The starting design is a 63-residue minibinder that lays two helices against an HTH tetR-type domain-containing protein from the Terrabacteria group. Every structure and every effect on binding described here is computed, not measured.

Target: MPRKPDPTLKPAILEKVTEHLLDTKLEDVSVRSLGRVLGTSAYPIVYHFGTREALIQAVVDHLAETVTAADLDPASDHAALTDWLVTTFGGLDHPERALAARLTFELGSVEALDGHRHQHAAHRCRVETITAWVVAHGTPPDDAELLAQDAVLAARGAQWGSLVDPEHTDVDAALRAVADELAASTGAVRA

Starting binder: SERAKEVADYLFRFYYRRAEEEVAANPGRSEEERRELFRRLMRRAGRVIERAVRRVERAERAA

Co-folded model of the target and the binder:
Amino acid sequence: MPRKPDPTLKPAILEKVTEHLLDTKLEDVSVRSLGRVLGTSAYPIVYHFGTREALIQAVVDHLAETVTAADLDPASDHAALTDWLVTTFGGLDHPERALAARLTFELGSVEALDGHRHQHAAHRCRVETITAWVVAHGTPPDDAELLAQDAVLAARGAQWGSLVDPEHTDVDAALRAVADELAASTGAVRA
Amino acid sequence: SERAKEVADYLFRFYYRRAEEEVAANPGRSEEERRELFRRLMRRAGRVIERAVRRVERAERAA
Repeated sequence: MPRKPDPTLKPAILEKVTEHLLDTKLEDVSVRSLGRVLGTSAYPIVYHFGTREALIQAVVDHLAETVTAADLDPASDHAALTDWLVTTFGGLDHPERALAARLTFELGSVEALDGHRHQHAAHRCRVETITAWVVAHGTPPDDAELLAQDAVLAARGAQWGSLVDPEHTDVDAALRAVADELAASTGAVRA
Repeated sequence: SERAKEVADYLFRFYYRRAEEEVAANPGRSEEERRELFRRLMRRAGRVIERAVRRVERAERAA
């Protein structure tokens, strides 16, 4: 069934593919299988996205728009840092947030072998955001970056725990502890 | 001090990039309105930078 491209269809495809991924492994998704899910041929998918890889990246970008926290103001207080961490990495009882976390691992673990740097760029963005906060609270940039790297690694570890050991993992509590440790390192004291 | 300069330089570059991005996100504004927005954002950044520098300097005196 040949269909002319329609920009309004691209968002509908993204929404349906995102919904499909909630209960389907990334490795089991193909352009053909998505055609069946969408109730259409592969043509609209190929037309809008070109490749399976481009479609999956578009889903990742779509999720980021939906679940990403607002920018963290480097001058903000301990509570704002905590809220940013929990919004950015936590709330994994919400299906789209859990999917975003899962895709980070499914895509990130093989990214370098595929010659991609999308998850690397996202990781650096998170490190830079926390670094700016720590620097604004009086820690020199090189030290601040080490603290920020540790914080992001701990946040990702908490997400991993939620995916593989949900009964014993309280992601949001772990993220609050990360925020507390960052604040303590800058001399900020939690009330 | 060298540490205070590092903090100031880092935050200046951070806020400068952020201000450029915010101005770019408002394409319907006149050139003068965009320049005023940029100036306003950088004045706020200056206050944040000054406070961060003072924190570093206090820590150095306490050492």

On the binder's first helix, V7, Y10, L11 and F14 cover the target helix from T131 to A136. Binder R3 and E6 meet target P140 and P141, while F14 and Y15 reach P74 in another loop. On the second helix, R44 forms a salt bridge with target D73, and V48, A52, R55 and V56 rest on target A75, A136, H137 and G138, respectively. This design is the first template, and a variant replaces the template only by improving on it.

## Variant 1: L11→A, F14→I, R17→E

Binder L11 sits on target V135 and A136, F14 contacts P74 and A132, and R17 grazes E128. With all three mutated, the modelled interaction gets much weaker, and the template stays. No reliable pose emerges. Lost hydrophobic bulk and an acid facing target E128 are both plausible causes, but they cannot be separated.

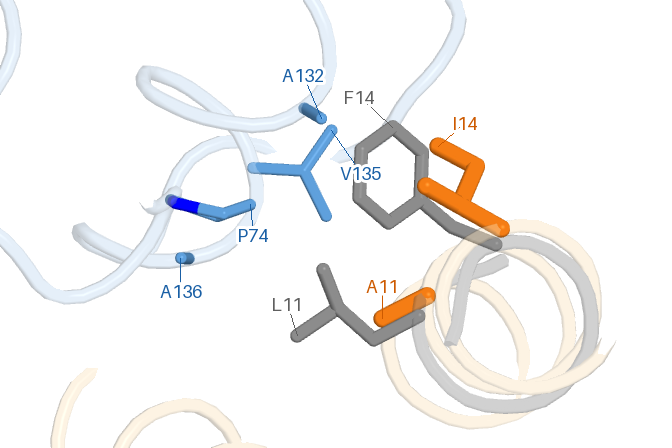
L11→A and F14→I overlaid on the template's pose near target P74, A132, V135 and A136, with old side chains gray, new ones orange and target residues blue. Only one of the repeated predictions is pictured each time, with dashes for its possible hydrogen bonds; some don't hold up in repeat predictions, and the text doesn't count them.

## Variant 2: R3→Y, R54→E

Binder R3 lies against target P140, whereas R54 has no lasting contact. The pair is predicted to be advantageous and enters the template. Y3 keeps P140, adds target V189 and hydrogen-bonds to the R190 backbone; binder E60 also reaches V189. The ring probably suits these nonpolar loop residues, although the charge reversal at 54 may contribute too.

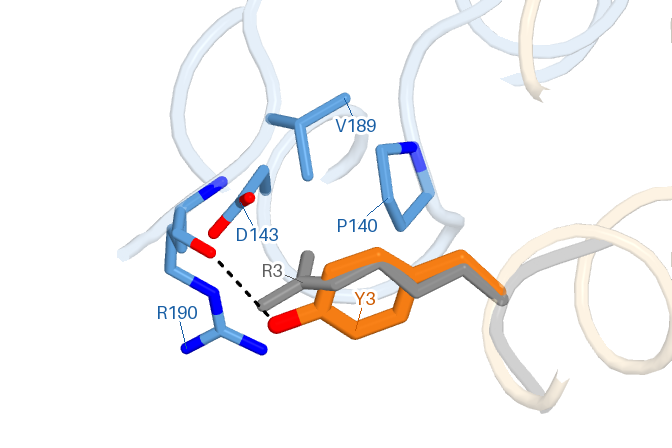
R3→Y with target P140, D143, V189 and R190.

## Variant 3: Y16→R

Binder Y16 makes no consistent contact with the target. Arginine is predicted to be tolerated, with no real gain, and is not kept. It too stays clear of the target, which probably explains the indifference, even though binder Y3 loses its hydrogen bond to target R190.

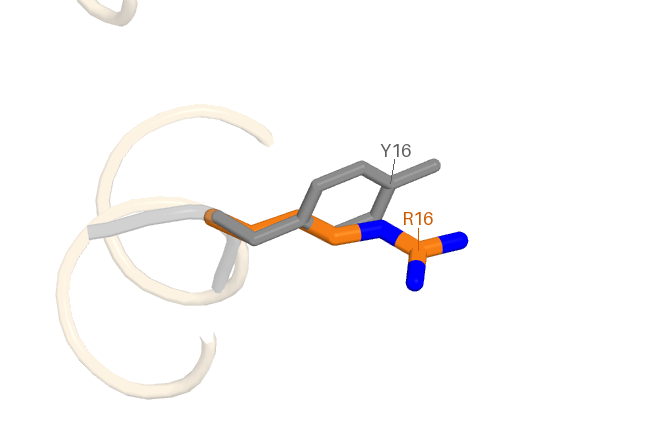
Y16→R, with no target residue near enough to draw.

## Variant 4: A59→M

Binder A59 just brushes target G187 and V189. Methionine makes the modelled interaction weaker, so alanine stays. M59 settles against G187 and binder Y15 gains a hydrogen bond to target D73, but binder E60 leaves V189. The longer side chain may disturb the fit at this end of the helix.

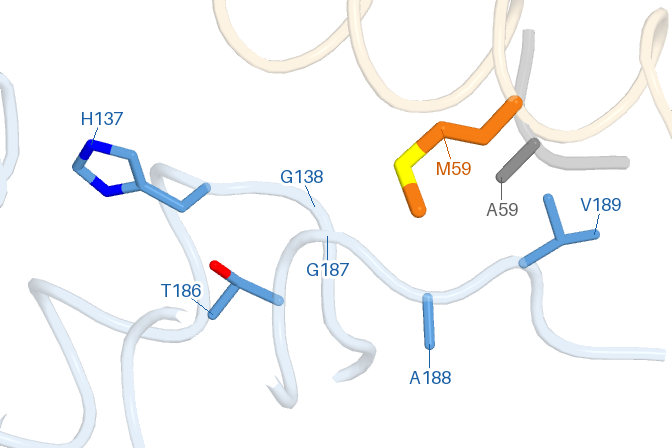
A59→M beside target H137, G138 and T186 to V189.

## Variant 5: L11→Y, R17→W, R55→K

In the template, binder L11 covers target V135 and A136, R17 forms a salt bridge with E128, and R55 leans on H137 while hydrogen-bonding to the A136 backbone. The combination is predicted to be severely damaging and is dropped. The binder cannot be placed with confidence; crowding at 11 and the loss of charge at 17 are only candidate explanations.

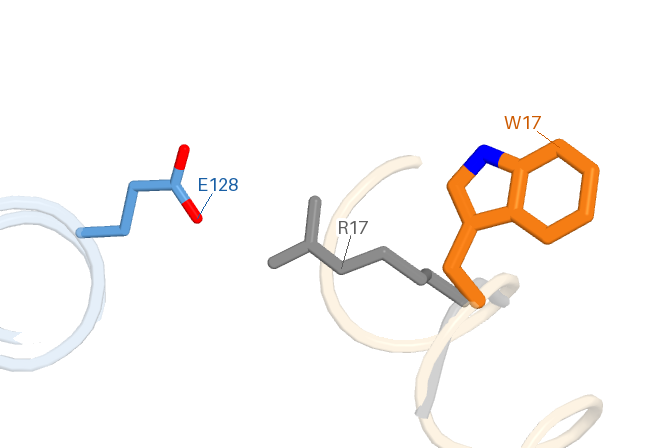
R17→W overlaid on the template's pose near target E128.

## Variant 6: F14→M

The ring of binder F14 spans target P74 and A132. With methionine the modelled interaction gets stronger, giving a new template. M14 contacts target E128 and A132, and the pose shifts. Binder Y3 trades V189 and R190 for contact with G138 and hydrogen bonds to the V135 and T139 backbones, while L11 leaves V135. A flexible side chain may let the helix settle more comfortably than the rigid ring does.

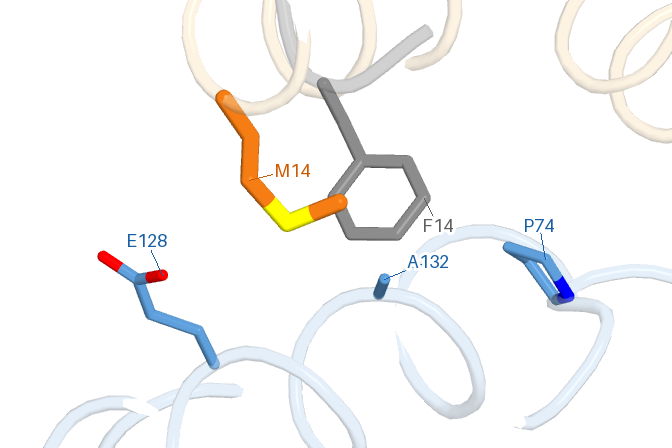
F14→M with target P74, E128 and A132.

## Variant 7: V56→H

Binder V56 now rests on target A136. The mutation is predicted to be damaging and is discarded. H56 finds no stable partner, and although binder V7 gains A136, R18 loses its hydrogen bond to the target C125 backbone. A compact nonpolar side chain seems a better match for the methyl group of A136.

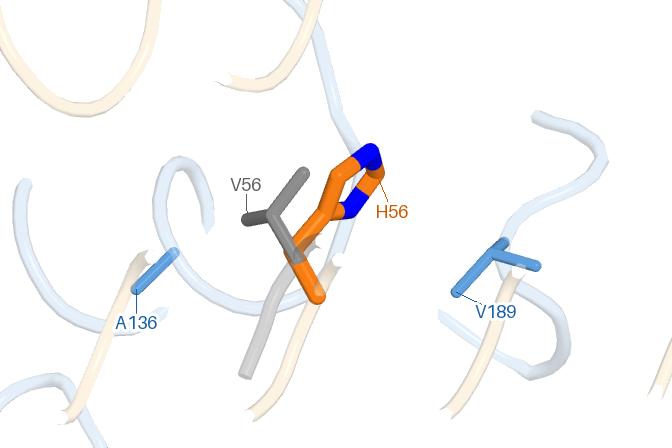
V56→H near target A136 and V189.

## Variant 8: A52→V

Binder A52 makes only glancing contact with target A75 and A136. The modelled interaction weakens with valine, leaving the template unchanged. V52 presses against target P74, A75 and A136, but binder R55 loses A75 and V56 loses A136. The extra bulk probably props the helix away, gaining contact locally at its neighbours' expense.

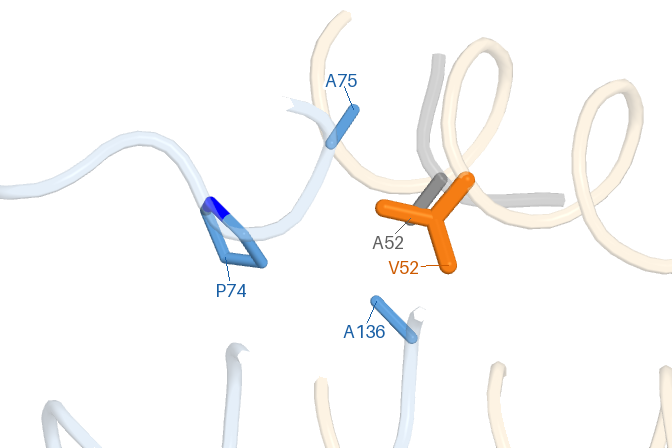
A52→V with target P74, A75 and A136.

## Variant 9: R51→M, R55→M

Binder R51 forms a salt bridge with target D73; R55 contacts A75 and H137, hydrogen-bonding to the latter. Replacing both is predicted to be damaging, and neither mutation is retained. M51 only skims A75, M55 lies on A75, A136 and H137, and binder V56 loses A136. Nonpolar contact apparently does not repay the lost polar interactions, though either position could be responsible.

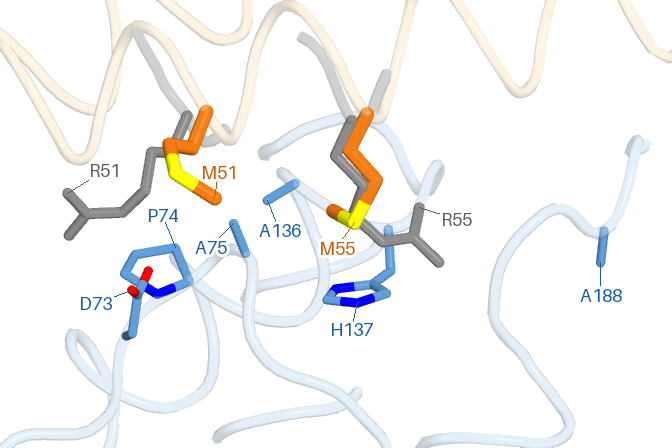
R51→M and R55→M among target D73, P74, A75, A136 and H137.

## Variant 10: R17→Y

Binder R17 pairs its charge with target E128. This single mutation makes the modelled interaction much weaker, so arginine remains. Y17 has no persistent contact, and binder R55 slips off target A75. The likeliest cause is the missing salt bridge, which a neutral ring cannot supply.

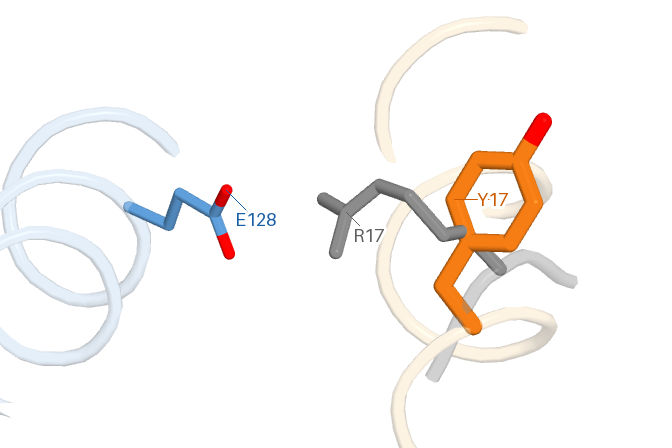
R17→Y beside target E128.

## Variant 11: R18→K, R55→K

Binder R18 forms a salt bridge with target E128 and hydrogen-bonds to T129 and the C125 backbone. R55 touches target A75 and hydrogen-bonds to H137. The two lysines are predicted to be highly damaging and are not adopted. K18 scarcely reaches C125 and E128, while K55 keeps its packing without the hydrogen bond. Since charge is conserved, arginine's reach and multiple hydrogen-bond donors probably matter at one or both sites.

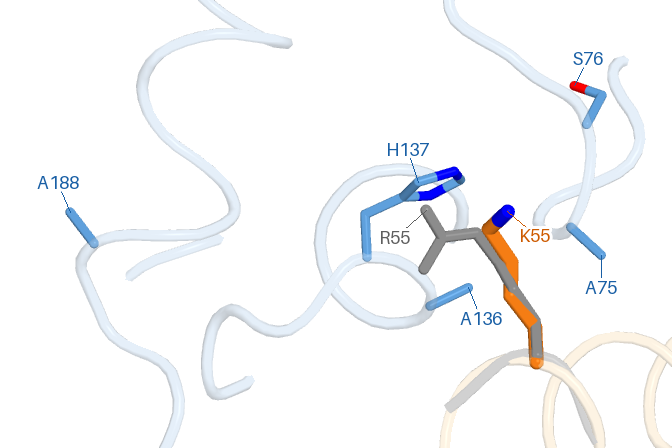
R55→K with target A75, S76, A136, H137 and A188.

## Variant 12: V7→W

Binder V7 sits against target V135. With tryptophan the modelled interaction becomes far weaker, and valine stays. There is no trustworthy pose to inspect, but the indole is probably too large for this closely fitting spot.

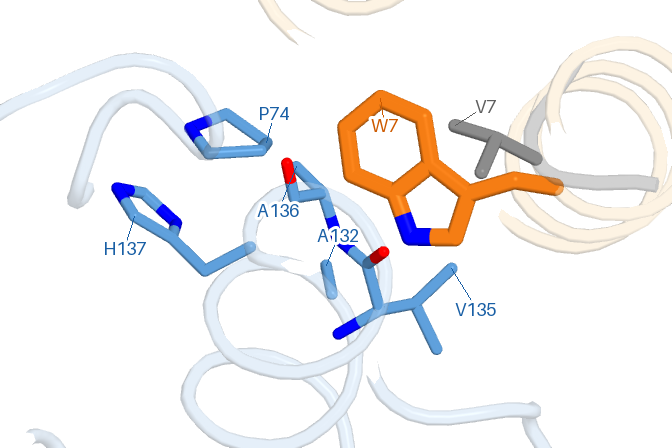
V7→W overlaid on the template's pose near target P74, A132, V135, A136 and H137.

## Variant 13: R55→H

Binder R55 lies across target A75 and H137, with a hydrogen bond to H137. Histidine is predicted to be advantageous and joins the template. H55 preserves those interactions, while binder Y3 loses its packing against target T139. The contacts do not explain the gain; perhaps a less flexible side chain makes the same bond at a lower entropic cost.

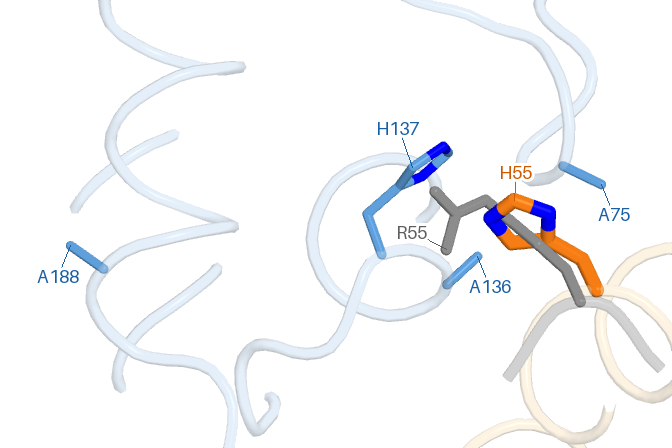
R55→H with target A75, A136, H137 and A188.

## Variant 14: E6→I, V7→I

Binder E6 touches target P141, and V7 touches V135. The modelled interaction gets weaker, and the pair is set aside. Both contacts survive and I7 adds A136, but binder Y3 loses target P140. Extra bulk at 7 would fit the tryptophan result, although removing the charge at 6 could equally matter.

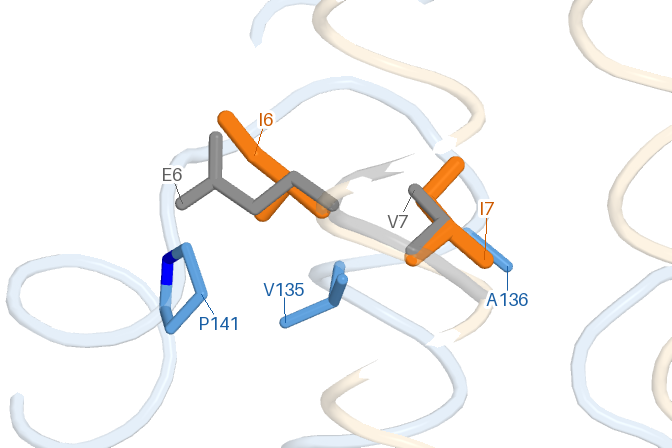
E6→I and V7→I with target V135, A136 and P141.

## Variant 15: Y10→F, V48→L, E60→Q

Binder Y10 contacts target T131 and P141, V48 meets P74, and E60 currently has no regular partner. Together the mutations make the modelled interaction stronger, and all are kept. F10 adds V135, L48 stays on P74, and Q60 lies against V189 and R190, hydrogen-bonding to the R190 backbone. The pose shifts: binder Y3 exchanges target P140 for V189, L11 exchanges P74 for V135, and M14 exchanges A132 for T131. Better nonpolar fit and the new hydrogen bond may both help, but no single mutation can take the credit.

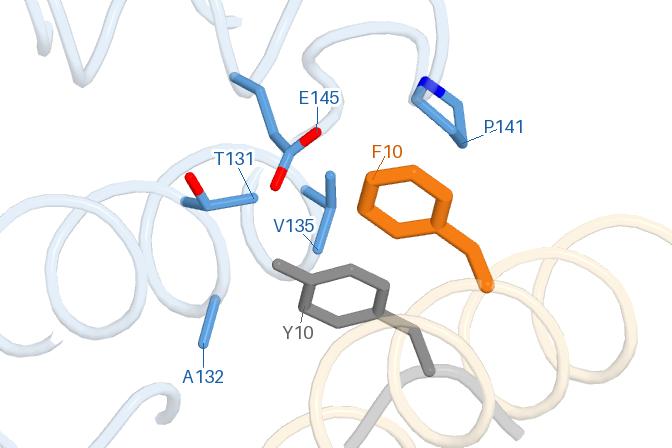
Y10→F with target T131, A132, V135, P141 and E145.

## The final design

Variant 15 is the best overall, with a confidently modelled interface and a predicted interaction much stronger than the starting design's. It carries R3→Y, Y10→F, F14→M, V48→L, R54→E, R55→H and E60→Q.

Final binder: SEYAKEVADFLFRMYYRRAEEEVAANPGRSEEERRELFRRLMRRAGRLIERAVEHVERAQRAA

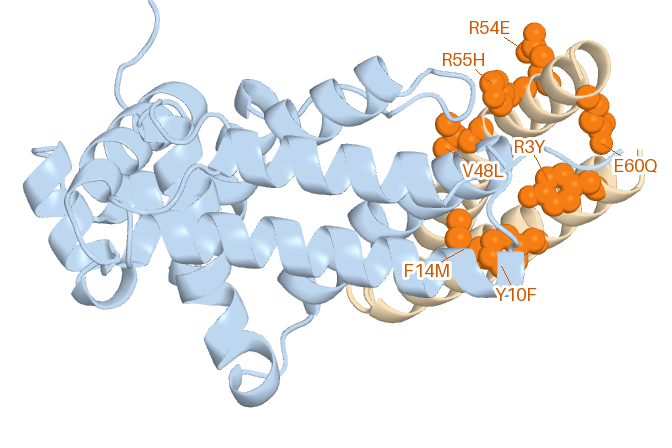
The final complex, with the target pale blue, the binder pale orange and side chains that differ from the start as orange spheres.

## What this target wants

The predictions favor a closely fitted nonpolar core over the target's T131 to A136 helix and P74. Binder V7, F10, L11 and a flexible M14 supply it from one helix, and L48, a small A52 and V56 from the other.

Around that core, they favor hydrogen-bonding side chains: binder Y3 to the target V135 and T139 backbones, H55 to H137 and the A75 backbone, and Q60 to the R190 backbone. Of these, only H55 is tested alone. Arginines suit the target's acids, with binder R18 on E128, R44 on D71 and R51 on D73. Binder R17 also looks worth keeping, given the large predicted cost of tyrosine there, although its salt bridge is not among the final contacts.

The models argue against added bulk at binder positions 7, 52 and 59, histidine at 56, and treating lysine or methionine as stand-ins for interface arginines. A larger side chain that touches more of this target can still weaken predicted binding, apparently by displacing its neighbours.